The target was a subtilisin-like serine protease from Aeropyrum.

Target sequence: MTAGIRLYRVYYSTYNDDVHSRIVEELRSRFGVEVRDHRSTVVREFRFVEVLLGEPGREAEIEEAVKSHGDSVFGVKVEWIDTTR

Starting nanobody, numbered sequentially along the chain: QVQLQESGGGLVQPGSSLRLSCAASGFTSDDYQDHWVRQAPGKGPEWVSIIDRKTGEINYATSVKGRFSISRDNPSKTLYLQMNSLRPEDSAVYYCARIDFGDPSDSYSPNDFAYRGQGTQVTVSS

Predicted complex (target, then binder):
Amino acid sequence: MTAGIRLYRVYYSTYNDDVHSRIVEELRSRFGVEVRDHRSTVVREFRFVEVLLGEPGREAEIEEAVKSHGDSVFGVKVEWIDTTR
Amino acid sequence: QVQLQESGGGLVQPGSSLRLSCAASGFTSDDYQDHWVRQAPGKGPEWVSIIDRKTGEINYATSVKGRFSISRDNPSKTLYLQMNSLRPEDSAVYYCARIDFGDPSDSYSPNDFAYRGQGTQVTVSS
């Protein structure tokens, strides 16, 4: 239903809601963009975050920002989504 | 028809070992992360361990590090959790769960990537 999407999907697992909140705030502040947080009811520790940065090639920076929040964050994966092509 | 099916639970004494299995069927991708999660009576779910199929990353909750070991046998498509030095507080229903990134999807729901089995009961009691 959504056309013209350019953003990053950021996945990671953490059971600590405070750590998750800090990650979301860092992504907002570091990249100056909107961040949308989606919650799983099937695997509660799985986090799915959309980072509305419309510039490709920033996967490594985003991954590093997420991983910097310590031992309770694992399974980090960053995916560039571009439906305009 | 994807499916995850846990087995290997039981009633054991403190200090015992158990090996849990999780058989996966119907999945066609090798881009996924497998988890063990447990839920004790009256408590919320507690994450236990992860293994990433593609990168090989493995991690554990601090409460089980050094006692539990996650592994996967790719030919049999089976995930394992070796549980050693079991304690009464390890008593729970243990679920395997998969986050499968290989399914092409327009959805923005994390639940479209996530699958969980029915669970297997582990009871550690004197």
């Amino acid at each position: 239903m959504t056309a013209g999407i350019r953003l990053y999907r950021v996945y990671y697992s953490t059971y600590n809601d405070d750590v998750h909140s800090r990650i979301v705030e860092e992504l907002r502040s570091r990249f100056g963009v909107e961040v949308r947080d989606h919650r799983s009811t099937v695997v509660r520790e799985f986090r799915f975050v959309e980072v509305l940065l419309g510039e490709p090639g920033r996967e490594a920076e985003i991954e590093e920002a997420v991983k910097s929040h310590g031992d309770s964050v694992f399974g980090v994966k960053v995916e560039w989504i571009d439906t305009t092509r | 028809q994807v499916q995850l099916q846990e087995s290997g639970g039981g009633l054991v004494q403190p200090g015992s070992s158990l090996r849990l299995s999780c058989a996966a069927s119907g999945f066609t991708s090798d881009d996924y992360q497998d988890h063990w999660v447990r839920q004790a009576p009256g408590k919320g779910p507690e994450w236990v361990s992860i293994i990433d199929r593609k990168t090989g990353e493995i991690n554990y909750a601090t409460s089980v590090k050094g006692r539990f070991s996650i592994s996967r046998d790719n030919p049999s498509k089976t995930l394992y959790l070796q549980m050693n030095s079991l304690r009464p507080e390890d008593s729970a229903v243990y679920y395997c769960a998969r986050i499968d990134f290989g399914d092409p999807s327009d959805s923005y729901s994390p639940n479209d990537f996530a699958y969980r089995g029915q669970g297997t009961q582990v009871t550690v009691s004197s």

All structures and effects described here were computed predictions and may not reflect real binding.

The first step changed binder phenylalanine 101 to serine and serine 109 to arginine, and the predicted outcome against the starting design was a large loss. In CDR3, Phe101 had rested against target Tyr11 and Lys77, while Ser109 had grazed target Phe48. The variant could not be placed reliably, so the cost of removing the ring could not be separated from that of adding a long, charged side chain.

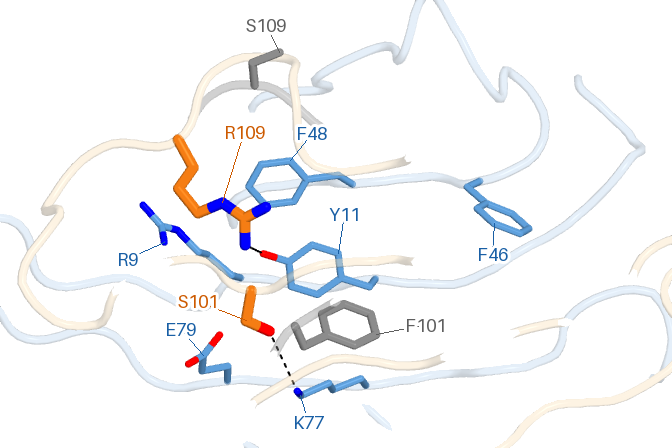
Phenylalanine 101 to serine and serine 109 to arginine, with old side chains gray, new ones orange, and target residues including Tyr11, Phe48 and Lys77 blue. Each close-up shows one of several predicted models, with close polar atoms joined by dashes; the text counts only contacts that most of the models share.

Relative to the same parent sequence, changing tyrosine 108 to serine and asparagine 111 to aspartate was predicted to favor complex formation. In CDR3, position 108 traded packing against target Arg9 for a backbone hydrogen bond to target His38, and the backbone of binder Ser105 now bonded to Arg9. Asp111 kept the hydrogen bonds to target Ser40 and Thr41 and added packing against both, perhaps because a carboxylate suits their hydroxyl groups. Both substitutions were carried forward.

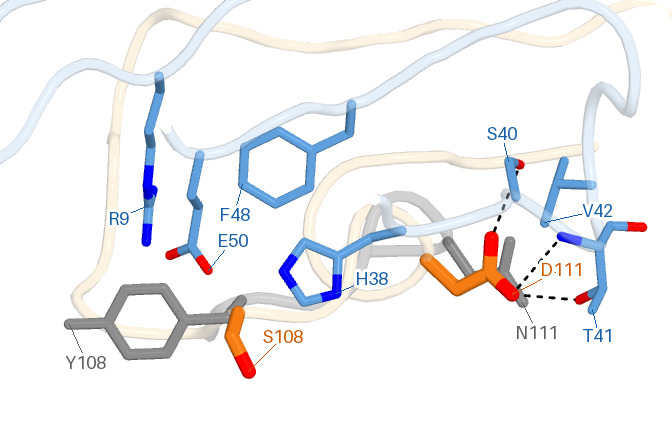
Tyrosine 108 to serine and asparagine 111 to aspartate, with target Arg9, His38, Ser40 and Thr41.

According to the prediction, a variant with asparagine 59 to aspartate and tyrosine 115 to histidine bound about as well as the parent sequence. Position 59 in CDR2 still lay against target Phe74, and position 115 in CDR3 remained marginal near target Val42. Neither substitution was kept.

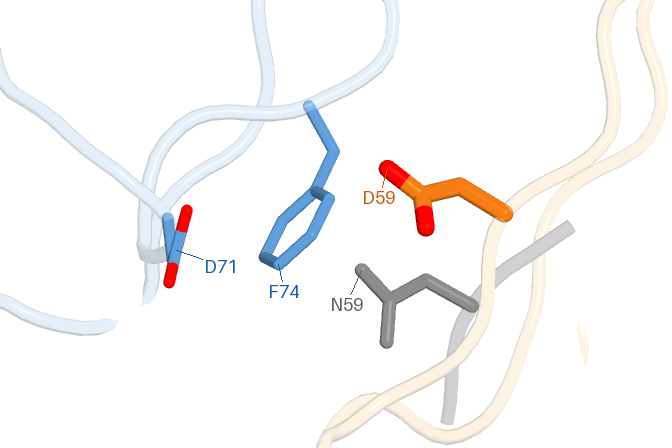
Asparagine 59 to aspartate, with target Asp71 and Phe74.

Changing proline 110 to alanine gave a better predicted binder than the parent sequence and was retained. Both residues met target His38, Arg39, Ser40, Phe46 and Phe48, so the contacts did not explain the gain. Removing the proline ring may have let CDR3 settle more comfortably.

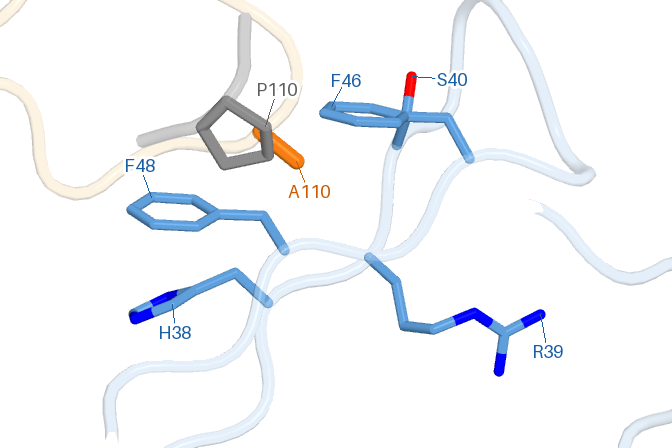
Proline 110 to alanine, with target His38, Arg39, Ser40, Phe46 and Phe48.

The modelled effect of alanine 110 to phenylalanine with phenylalanine 113 to arginine was sharply reduced target engagement. Phe110 lost contact with target His38 and Phe46, suggesting that it was too large for the site. Arg113, also in CDR3, formed a salt bridge with target Glu79 but gave up packing against target Phe46 and Phe48 and approached the positive charge of target Arg9.

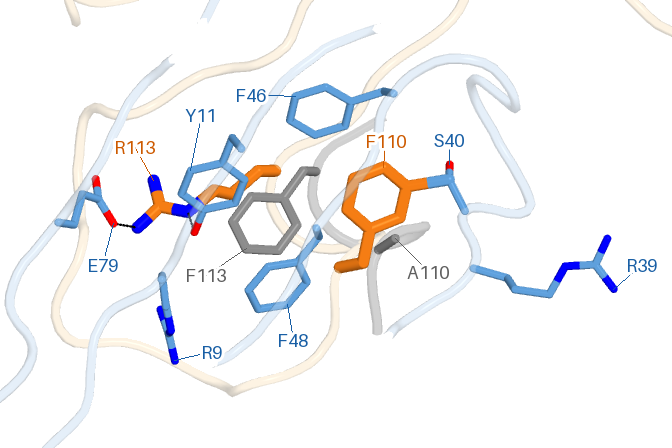
Alanine 110 to phenylalanine and phenylalanine 113 to arginine, with target Arg9, Phe46, Phe48 and Glu79.

Changing serine 109 to tryptophan was expected to leave the nanobody far less able to bind. Where serine had only brushed target Phe48, tryptophan lay against target Arg9 and hydrogen bonded to target Tyr11. The binder shifted, possibly to accommodate the indole, and its Ile50 and Ile99 lost contact with target Phe74 and Val43, respectively.

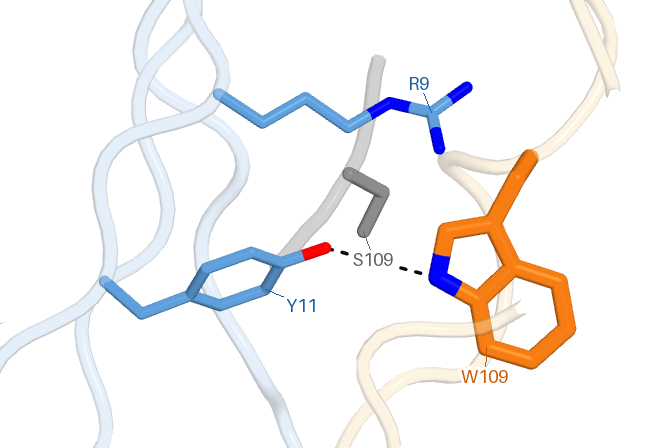
Serine 109 to tryptophan, with the old binder laid onto the new pose beside target Arg9 and Tyr11.

For arginine 53 to leucine with aspartate 111 to asparagine, the computed outcome against the parent sequence was a loss. Position 53 in CDR2 made no consistent contact in either form. Asn111 preserved the hydrogen bonds but no longer packed against target Thr41, which hinted at a preference for aspartate without excluding an indirect effect of Leu53.

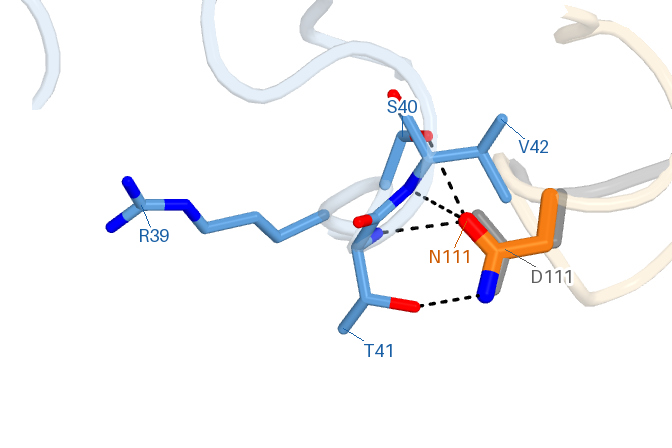
Aspartate 111 to asparagine, with target Ser40, Thr41 and Val42.

Changing serine 105 to glutamate and alanine 110 to proline seemed to disfavor complex formation in the model. Glu105 in CDR3 kept its backbone bond to target Arg9 and reached target Thr83, while Pro110 had the same neighbors as alanine. Elsewhere, binder His35 lost its hydrogen bond to target Glu45. The result agreed with the earlier preference for Ala110, although Glu105 may have contributed.

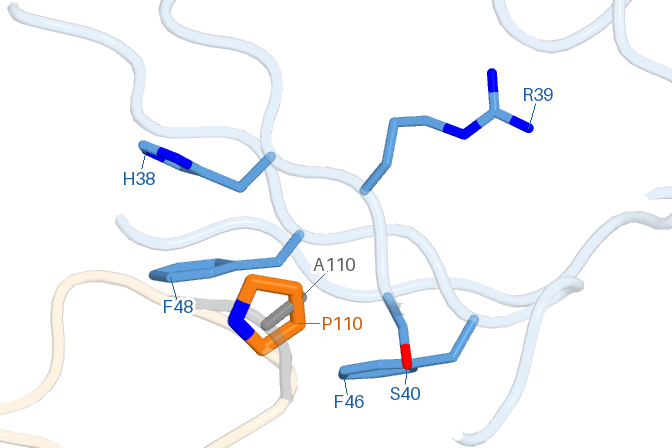
Alanine 110 to proline, with target His38, Arg39, Ser40, Phe46 and Phe48.

A variant with isoleucine 50 to tyrosine and phenylalanine 113 to isoleucine was predicted to bind worse than the parent sequence. Position 50 in CDR2 moved its contact from target Phe74 to Gly75, and Ile113 kept target Tyr11 and Phe46 but lost Phe48. Each substitution thus gave up an aromatic partner, and either could have accounted for the decline.

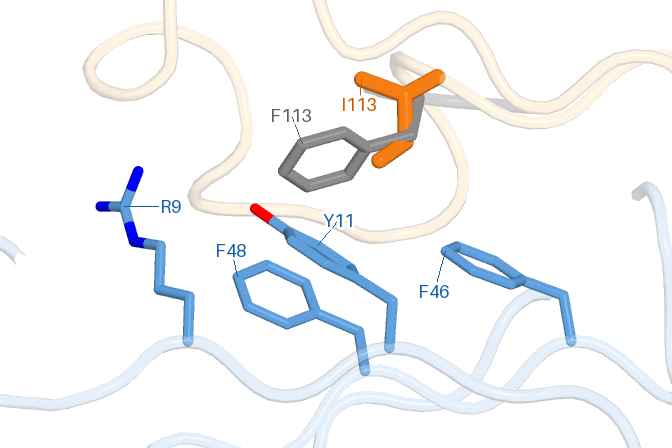
Phenylalanine 113 to isoleucine, with target Tyr11, Phe46 and Phe48.

The step combining aspartate 111 to asparagine with alanine 114 to threonine gave a far worse predicted binder. Asn111 bonded only to target Thr41, losing Ser40 and Val42, while Thr114 in CDR3 exchanged target Val43 for Phe46. Because asparagine had preserved more of this network before, the branched threonine may have displaced the loop.

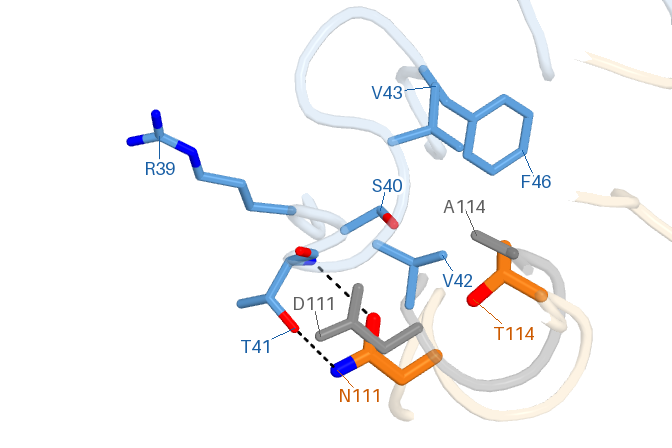
Aspartate 111 to asparagine and alanine 114 to threonine, with target Ser40, Thr41, Val42, Val43 and Phe46.

With asparagine 59 changed to glycine and serine 107 to valine, predicted target engagement improved over the parent sequence. In CDR3, Val107 replaced a backbone hydrogen bond to target Arg9 with packing against Arg9 and Phe48, plausibly burying more nonpolar surface. Asn59 had by then no consistent contact, and Gly59 only skimmed target Phe74, but nearby binder Glu57 now packed against that ring. Both substitutions were carried forward, their separate contributions unresolved.

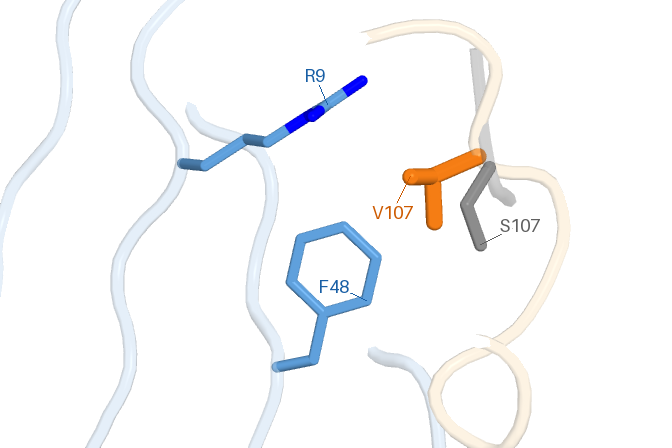
Serine 107 to valine, with target Arg9 and Phe48.

Changing serine 109 to asparagine and phenylalanine 113 to histidine was expected to leave the nanobody less able to bind than the new parent sequence. Position 109 stayed peripheral. His113 lost target Phe48 and scarcely reached Tyr11, suggesting that a smaller, more polar ring covered this aromatic patch poorly. Binder Val107 also lost contact with Phe48.

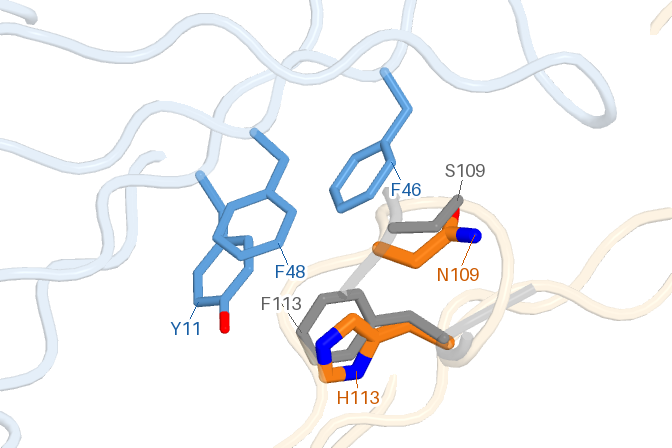
Serine 109 to asparagine and phenylalanine 113 to histidine, with target Tyr11, Phe46 and Phe48.

The predicted outcome of glutamine 33 to arginine in CDR1 was a large loss. Arg33 kept the hydrogen bond to the backbone of target Gly75 and added packing there, while binder Val37 parted from target Val43. These contacts did not readily explain so large an effect.

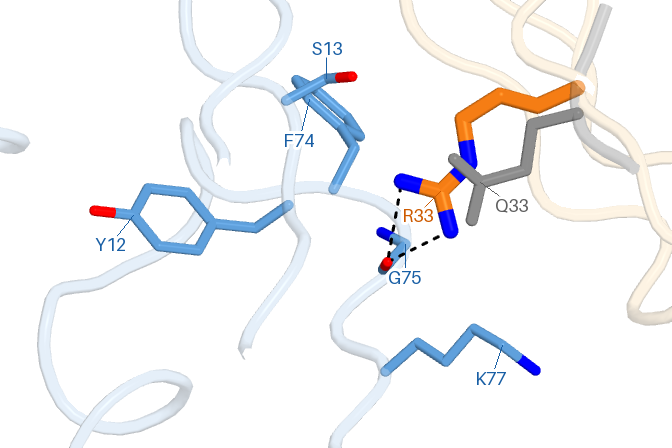
Glutamine 33 to arginine, with target Phe74, Gly75 and Lys77.

Relative to the parent sequence, histidine 35 to isoleucine in CDR1 strongly disfavored the modelled complex. Histidine had packed against target Val43, whereas isoleucine made only glancing contact with target Ser13 and Glu45, polar neighbors that probably suited it poorly. Binder Glu57 also lost its hold on target Phe74 and Gly75.

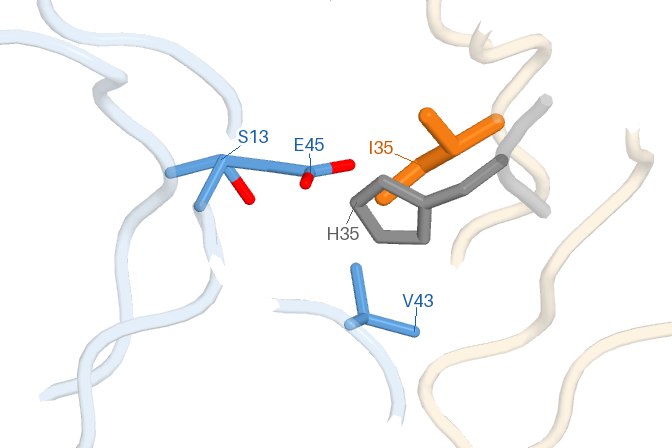
Histidine 35 to isoleucine, with target Ser13, Val43 and Glu45.

According to the prediction, the isoleucine 99 to tryptophan variant bound far worse than the parent sequence. This CDR3 position kept target Phe46 and added Tyr11, Tyr12 and Arg47, but binder His35, Glu57 and Phe101 lost packing against target Val43, Phe74 and Phe46, respectively. The larger ring apparently made its contacts at the expense of the surrounding fit.

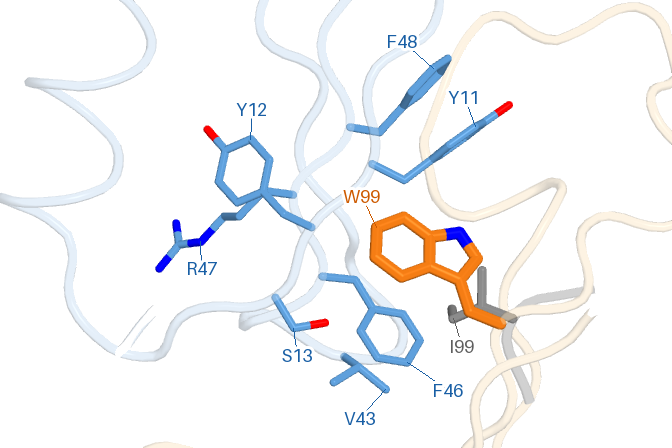
Isoleucine 99 to tryptophan, with target Tyr11, Tyr12, Val43, Phe46 and Arg47.

Changing isoleucine 50 to leucine and phenylalanine 113 to arginine produced a far worse predicted binder. Leu50 preserved the contact with target Phe74. Arg113 again bonded to target Tyr11 and Glu79 but lost Phe48 and lay near Arg9, suggesting that the new polar bonds could not offset lost packing and charge repulsion.

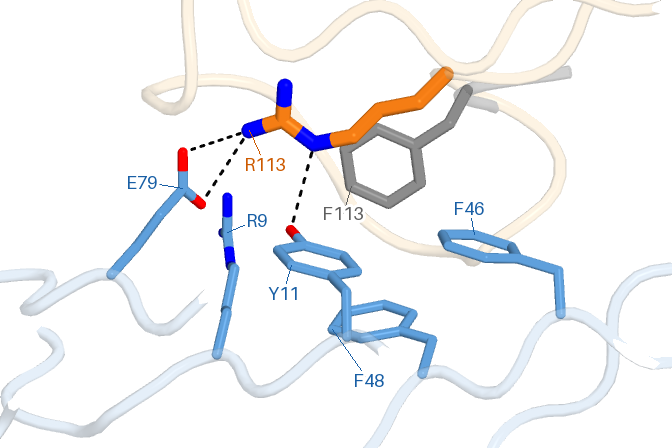
Phenylalanine 113 to arginine, with target Arg9, Tyr11, Phe48 and Glu79.

The highest-ranked variant combined asparagine 59 to glycine, serine 107 to valine, tyrosine 108 to serine, proline 110 to alanine and asparagine 111 to aspartate. It was predicted to bind far better than the starting design, with a confidently modelled interface.

Its sequence was: QVQLQESGGGLVQPGSSLRLSCAASGFTSDDYQDHWVRQAPGKGPEWVSIIDRKTGEIGYATSVKGRFSISRDNPSKTLYLQMNSLRPEDSAVYYCARIDFGDPSDVSSADDFAYRGQGTQVTVSS

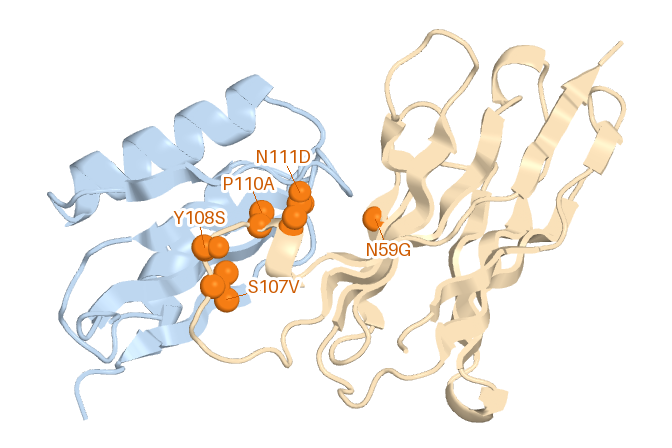
The whole final complex, with the target pale blue, the binder pale orange, and side chains that differ from the start as orange spheres.

Overall, the predictions favored a CDR3 that covered the target's strand residues Tyr11, Phe46 and Phe48 with closely fitting nonpolar groups: isoleucine at 99, alanine at 110 and, on evidence from paired substitutions, valine at 107 and phenylalanine at 101 and 113. Paired steps also pointed to aspartate at 111 for the target loop at Ser40 and Thr41. In CDR1, glutamine at 33 and histidine at 35 were preferred, while binder Trp47, Ile50 and Glu57 surrounded target Phe74. The predictions disfavored tryptophan at 99 or 109, proline at 110, arginine at 33 and isoleucine at 35, and probably bulk at 110 or 114 and positive charge at 113. Added contacts brought no predicted benefit when a large side chain disturbed the packing around it.